The target is the Thc operon regulatory protein from Cupriavidus oxalaticus.

Target sequence: MSARTLQLGFRKSKNTTPMEYLRLLRLHGARADLQQARQGKGTVSAIALRHGFTHLSLFSREYRREFGELPSQTLRAASQDPQRG

Starting minibinder: MTEEEKEARIARQIRRLAHRHERRYLRLNRRLHRLLRAIARDPGNERLIAAANRVQARQRALYRRFARRWYRIEAQ

Modelled complex:
């Protein structure tokens, strides 16, 4: 399921607001980048910043709430699976 | 048009609007972070601080336009 299809599903099921929609969009964009990234110092913070998150601890908490894992865990799993597209 | 078809059309319009907004917002965000790094190297540079404030004002204006258009789409 694409990130765009998932975001559409969240909108319909949650009756979301403009701000909440953008927050979800940014979280999904950050996850996609984490899934394609290489492990490295500051990689999580750089990706969070790229997607408009200025508070890393808040980003991590919201990310975990949405995806069930920390951003660092997504990055770690991604770095161990070179065949992931 | 059925209600399902109308809701799907609205959802597509919202998705496109949100992605356009995010591309523009994140471009401004990259500019803002370049300015913040420059300010860190030259604290108190009023020209850099003013430029950062203008980028943030632009981001706020961009969000207001997005929200206005969002509610117009929802009302159709």
């Amino acid at each position: 399921m694409s990130a765009r299809t998932l975001q559409l599903g969240f909108r319909k099921s949650k009756n979301t607001t403009p701000m909440e929609y953008l927050r979800l969009l940014r979280l999904h964009g950050a996850r996609a980048d984490l899934q394609q990234a290489r492990q490295g110092k500051g990689t999580v913070s750089a990706i969070a910043l790229r997607h408009g998150f200025t508070h890393l601890s808040l980003f991590s908490r919201e990310y975990r709430r949405e995806f069930g894992e920390l951003p660092s865990q997504t990055l770690r799993a991604a770095s161990q699976d070179p065949q992931r597209g | 048009m059925t209600e399902e078809e109308k809701e799907a059309r609205i959802a597509r319009q919202i998705r496109r609007l949100a992605h356009r907004h995010e591309r523009r917002y994140l471009r401004l965000n990259r500019r803002l972070h370049r300015l913040l790094r420059a300010i860190a190297r030259d604290p108190g540079n009023e020209r850099l601080i003013a430029a950062a404030n203008r980028v943030q004002a632009r981001q706020r204006a961009l969000y207001r336009r997005f929200a206005r258009r969002w509610y117009r789409i929802e009302a159709q």

All structures here are computed models, and every effect on binding is a prediction, not a measurement.

Problem: What does F66L, in the binder's second helix, do to the starting design?

Solution: Predicted affinity falls steeply. Phe66 rests against the target's Pro18 and Leu22, and with leucine in its place the model cannot settle on a reliable complex. Leucine is still hydrophobic, so the size or flat face of the ring probably matters. The starting design remains the current lead.

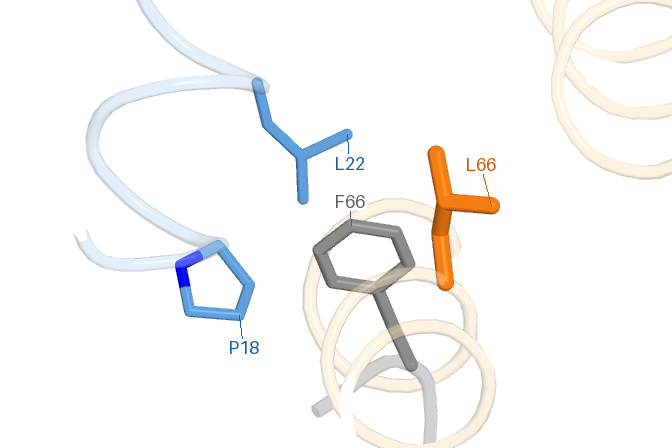
F66L beside the target's Pro18 and Leu22, with the old side chain gray, the new one orange and target residues blue. In every panel, a dashed line is a polar contact in that particular model; the text follows the consensus of the predictions, so the two can differ.

Problem: Near the end of the same helix, how does E74Y fare?

Solution: Predicted affinity holds about level. Glu74 forms a salt bridge with the target's Arg11, whereas tyrosine lies against the target's Ser13 and Lys14 and hydrogen-bonds to both. Elsewhere, the binder's Ala11 and Tyr63 pick up contacts. The gains may simply offset the lost charge pair, and the swap is dropped.

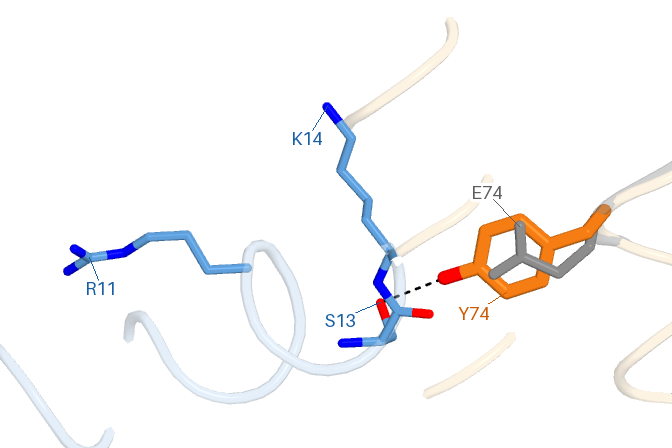
E74Y with the target's Arg11, Ser13 and Lys14.

Problem: What comes of enlarging a small side chain in the second helix with A67L?

Solution: Little changes in predicted affinity. Ala67 only grazes the target's Pro18, and leucine makes fuller contact. However, the binder's Asn29 loses its hydrogen bond to the backbone of the target's Leu49, and its Trp70 loses touch with the target's Thr16. Extra packing here brings no net benefit, so alanine stays.

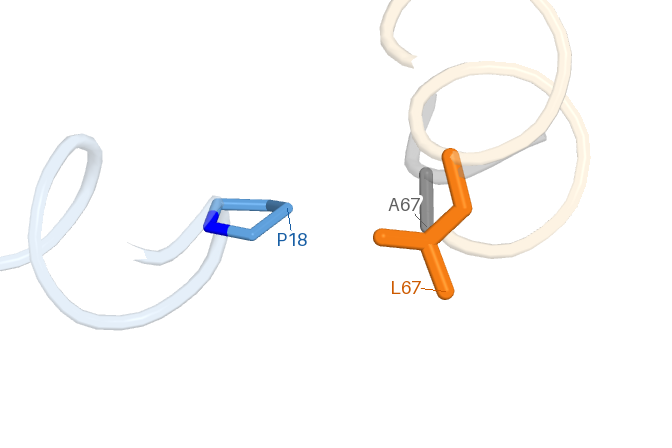
A67L next to the target's Pro18.

Problem: In the binder's first helix, what happens when Y25W trades one aromatic residue for another?

Solution: Predicted affinity rises. Tyr25 lies against the target's Arg26, and tryptophan keeps that contact while extending to the target's Gly52. The binder's Tyr63 also meets the target's Pro18. The broader ring likely covers more of the arginine and the exposed backbone at the glycine. This design becomes the current lead.

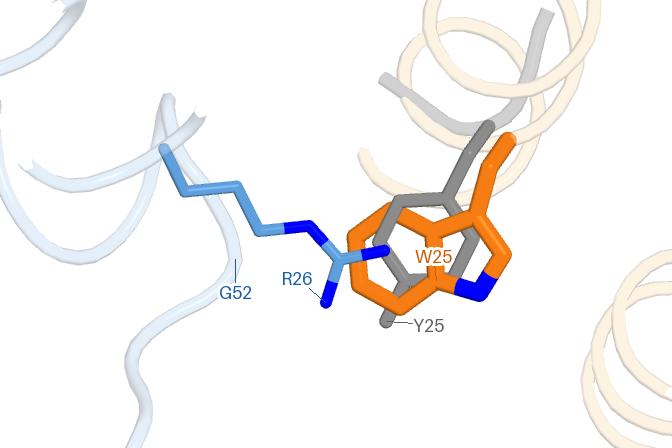
Y25W with the target's Arg26 and Gly52.

Problem: How does an acid do at that position, with W25D?

Solution: There is a large fall in predicted affinity. Aspartate forms a salt bridge with the target's Arg26 but gives up the ring's packing against Arg26 and Gly52. The binder's Leu26 gains a contact with the target's Arg50, while its Tyr63 loses the target's Pro18. Covering this surface appears to be worth much more than pairing with its charge. Trp25 stays.

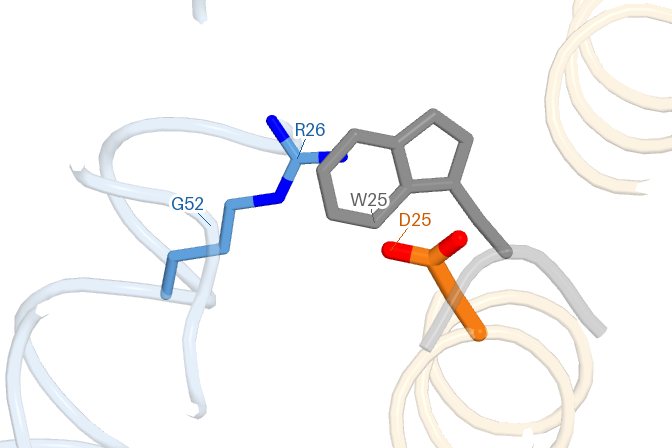
W25D with the target's Arg26 and Gly52.

Problem: What follows when Y63R puts a positive charge in the second helix?

Solution: The swap lowers predicted affinity. Tyr63 spans a hydrophobic patch made of the target's Pro18, Met19 and Leu22. Arginine keeps only Met19 and brings its charge close to the target's Arg26. Lost packing and repulsion probably both contribute, even though the binder's Phe66 now reaches Met19 too. The current lead keeps its tyrosine.

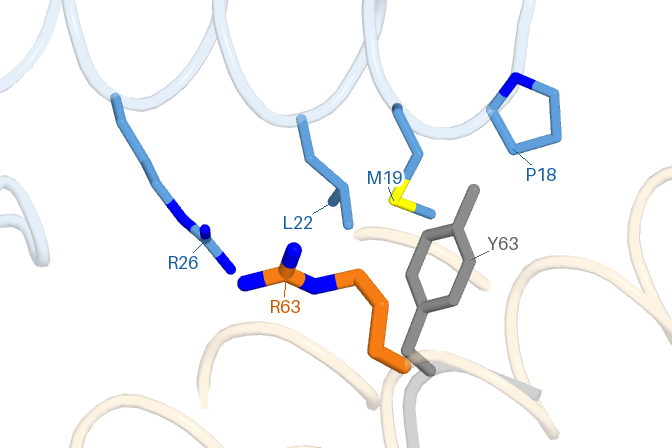
Y63R among the target's Pro18, Met19, Leu22 and Arg26.

Problem: Back at binder position 74, what is the effect of E74M?

Solution: Predicted affinity is essentially unchanged. In the current lead, Glu74 touches and hydrogen-bonds to the target's Ser13. Methionine keeps the touch without the bond, and the binder's Ile10 meets the target's Phe10. With acidic, aromatic and nonpolar side chains all doing similarly, this position seems tolerant. The swap is not kept.

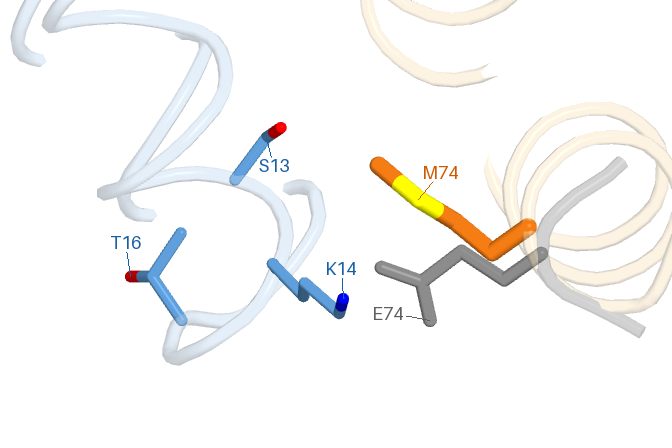
E74M near the target's Ser13, Lys14 and Thr16.

Problem: What does N29L, a nonpolar replacement of similar size in the first helix, do?

Solution: It makes no real difference to predicted affinity. Asn29 hydrogen-bonds to the backbone of the target's Leu49, while leucine only brushes the stretch from Leu49 to Gly52. The bond may be worth little because water can satisfy the same groups. The current lead retains Asn29.

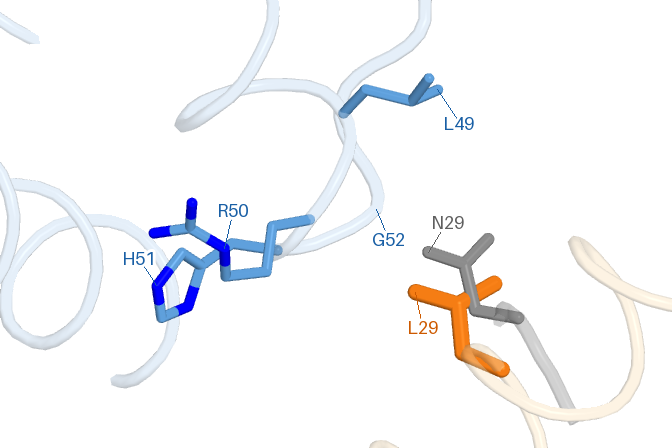
N29L alongside the target's Leu49, Arg50, His51 and Gly52.

Problem: How does the design respond to E22F, an acid exchanged for a ring in the first helix?

Solution: Predicted affinity falls. The binder's Glu22 lies against the target's Leu22 and Arg26 and makes a salt bridge with the arginine. Phenylalanine touches the target's Leu25 and Arg26, but both the bridge and the Leu22 contact are gone. Glutamate likely suits this spot because it offers a carbon stem for packing and a charged tip for pairing, and it stays.

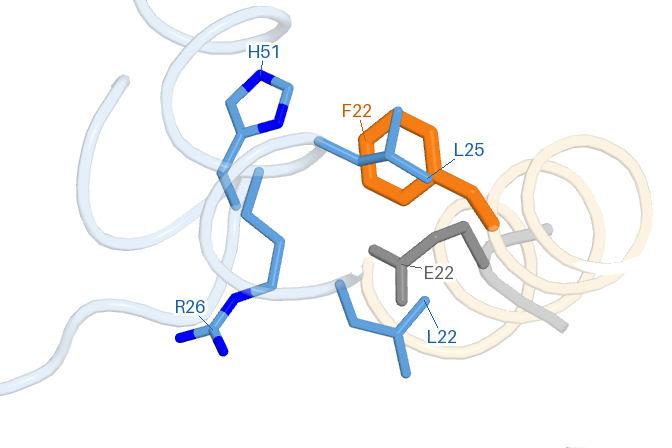
E22F with the target's Leu22, Leu25, Arg26 and His51.

Problem: What happens when I14V trims one carbon from a side chain in the first helix?

Solution: Down goes predicted affinity. Isoleucine and valine both touch the target's Tyr21, so the contacts alone do not explain the loss. The shorter side chain may fit less snugly against the ring. Ile14 is retained.

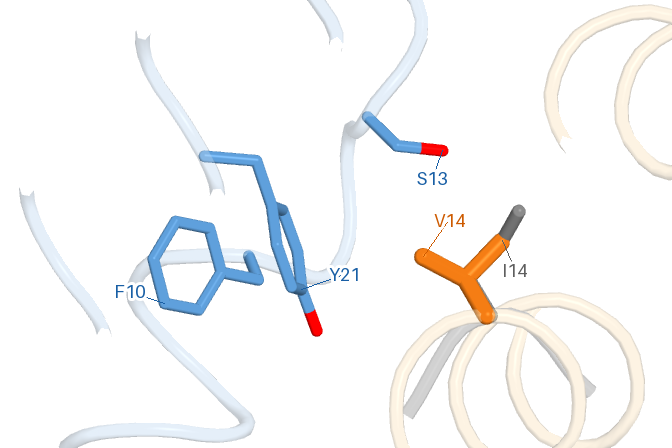
I14V near the target's Phe10, Ser13 and Tyr21.

Problem: What does removing a hydroxyl group from the binder with Y63F do?

Solution: Predicted affinity stays about where it was. Phenylalanine covers the target's Pro18, Met19 and Leu22 just as tyrosine does. Taken with the arginine trial, this suggests that the uncharged ring does the work and the hydroxyl is optional. The current lead carries on with Tyr63.

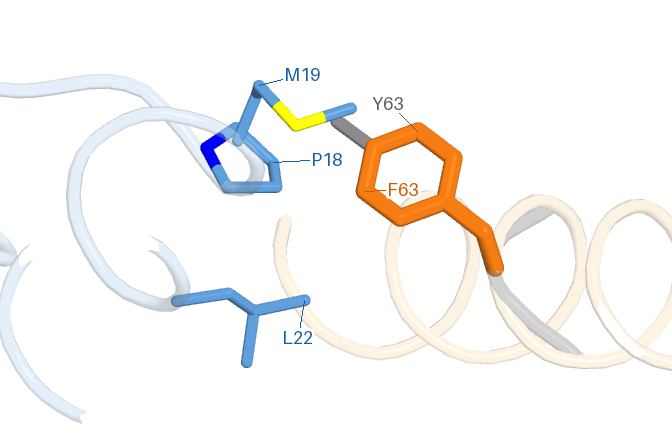
Y63F against the target's Pro18, Met19 and Leu22.

Problem: How does a differently branched side chain do at binder position 66, with F66I?

Solution: Predicted affinity falls sharply. As with leucine, the model finds no dependable way to seat the binder. Neither aliphatic residue replaces phenylalanine against the target's Pro18 and Leu22, which strengthens the inference that this spot needs the ring's reach or shape. Phe66 stays.

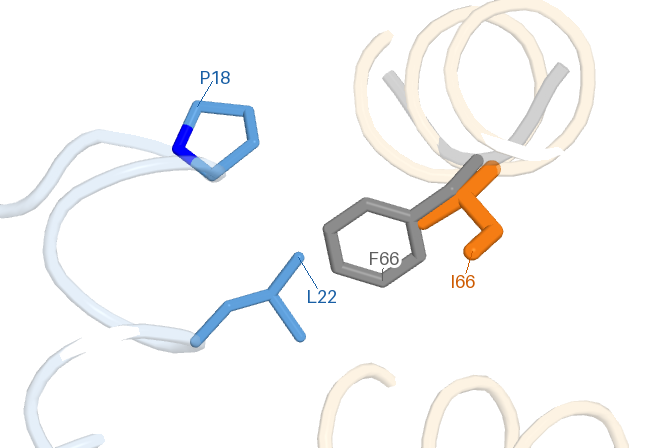
F66I laid onto the earlier design's pose, with the target's Pro18 and Leu22.

Problem: One turn further along that helix, what comes of W70I?

Solution: The fall in predicted affinity is severe. Trp70 spreads across the target's Ser13, Thr16, Thr17, Pro18 and Tyr21, and with isoleucine the binder's placement becomes uncertain. A compact side chain presumably cannot span such a wide surface, which marks the tryptophan as a likely anchor. The swap is discarded.

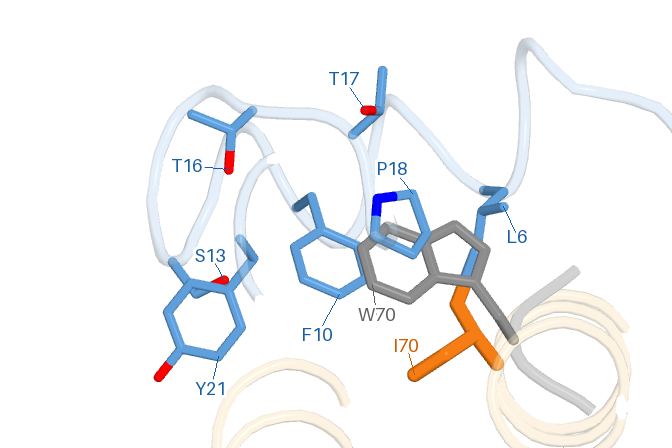
W70I with target residues including Ser13, Thr16, Thr17, Pro18 and Tyr21.

Problem: What is the effect of Q56K, which adds a positive charge earlier in the second helix?

Solution: The swap raises predicted affinity. Neither glutamine nor lysine makes lasting contact with the target here, so the interface offers no explanation. An indirect effect on the binder's own helix is possible but unproven. Lys56 joins Trp25 in the current lead.

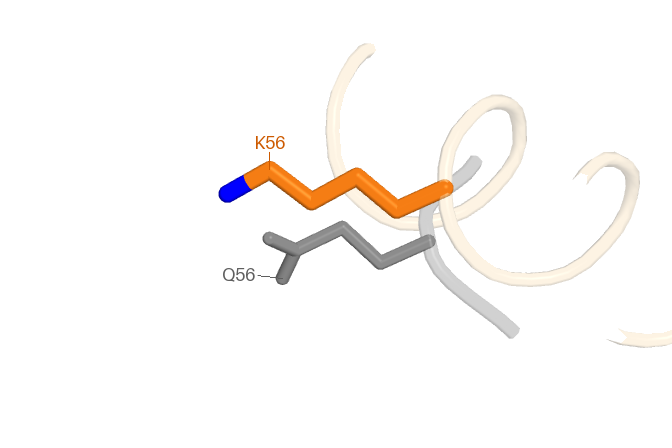
Q56K, with no target residue close enough to be drawn.

Problem: What does G44P do in the loop between the binder's helices?

Solution: Predicted affinity hardly moves. Neither residue engages the target, although the binder's Ala67 now touches the target's Pro18. Proline restricts a backbone far more than glycine does, but any stiffening brings no evident gain. Gly44 remains.

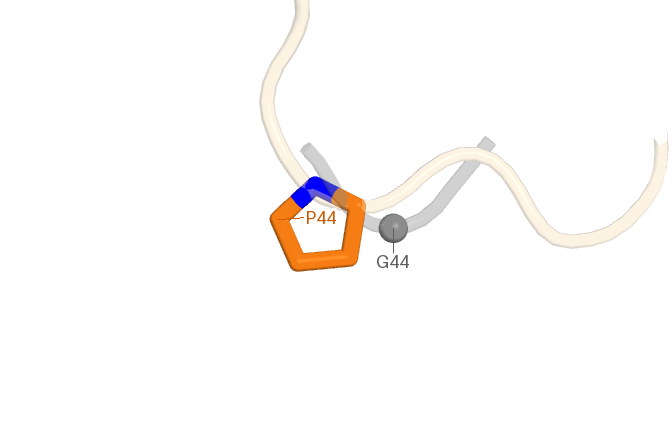
G44P, with the old binder laid onto the new pose and no target residue close enough to be drawn.

Problem: Returning to the first helix, how does H21K fare?

Solution: A fall in predicted affinity follows. The binder's His21 rests on the target's Leu22, while lysine finds no stable partner, and the binder's Glu22 loses its contact with that leucine as well. Elsewhere, the binder's Tyr63 hydrogen-bonds to the target's Arg26 and its Ala67 touches the target's Pro18. A compact ring probably covers the leucine better than a flexible, charged chain, so His21 is kept.

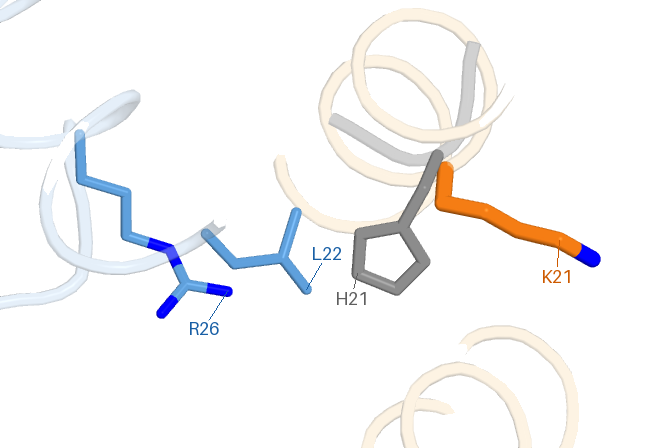
H21K near the target's Leu22 and Arg26.

Problem: What happens when L26Y brings a polar ring into the first helix?

Solution: Predicted affinity climbs. The binder's Leu26 touches the target's His51, and tyrosine preserves that packing while adding a hydrogen bond to it. The binder's Trp25 now reaches His51 too, its Tyr63 hydrogen-bonds to the backbone of the target's Met19, and its Ala67 meets the target's Pro18. Histidine is both aromatic and polar, which likely makes tyrosine a good match. Tyr26 enters the current lead.

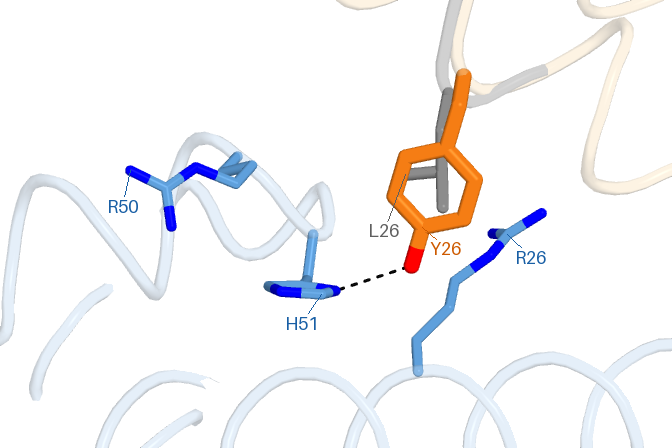
L26Y with the target's Arg26, Arg50 and His51.

Problem: What does the same side chain do one turn away, with N29Y?

Solution: Here predicted affinity falls. In the current lead, Asn29 hydrogen-bonds to the backbone of the target's Leu49 and Arg50. Tyrosine keeps the Leu49 bond and leans on the target's Leu49 and Gly52, but loses the Arg50 bond. Since leucine was tolerated without hydrogen bonding, the ring's bulk may be the greater difficulty. Asn29 stays.

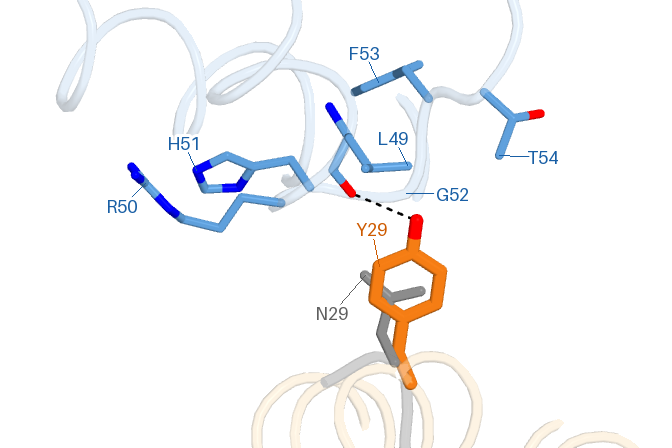
N29Y beside the target's stretch from Leu49 to Thr54.

The best design overall carries Y25W, L26Y and Q56K. Its predicted affinity is far above that of the starting design, and its interface is modeled with confidence.

Final sequence: MTEEEKEARIARQIRRLAHRHERRWYRLNRRLHRLLRAIARDPGNERLIAAANRVKARQRALYRRFARRWYRIEAQ

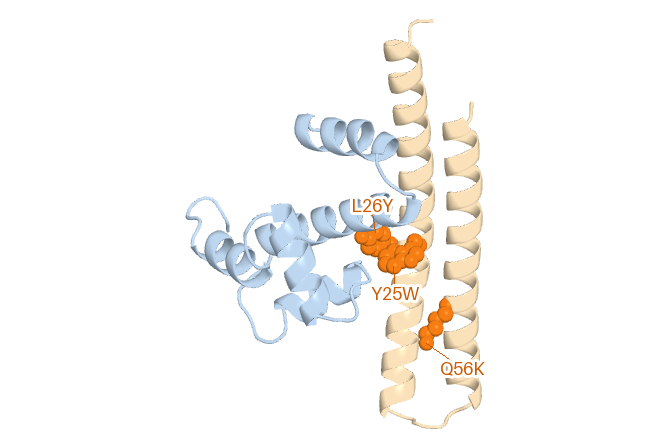
The whole final complex, with the target pale blue, the binder pale orange and the side chains that differ from the start as orange spheres.

So what does this target want? The predictions favor aromatic side chains on the binder's second helix, covering the surface around the target's Pro18. Phe66 and Trp70 are the apparent anchors, and position 63 takes tyrosine or phenylalanine.

On the binder's first helix, they favor Ile14 against the target's Tyr21 and His21 against the target's Leu22. The target's Arg26 is best served by a charge partner at binder position 22 and a broad tryptophan ring at position 25, while the target's His51 suits a tyrosine at position 26. Lysine at binder position 56 is also favored, for reasons the contacts do not reveal. Binder positions 44, 67 and 74 tolerate the swaps tried, and position 29 accepts asparagine or leucine.

The predictions argue against aliphatic replacements for the binder's anchors, a shorter side chain at 14, positive charge at 21 or 63, and a bulky ring at 22 or 29. They also strongly disfavor giving up the ring at 25 for an acid, even one that makes a salt bridge.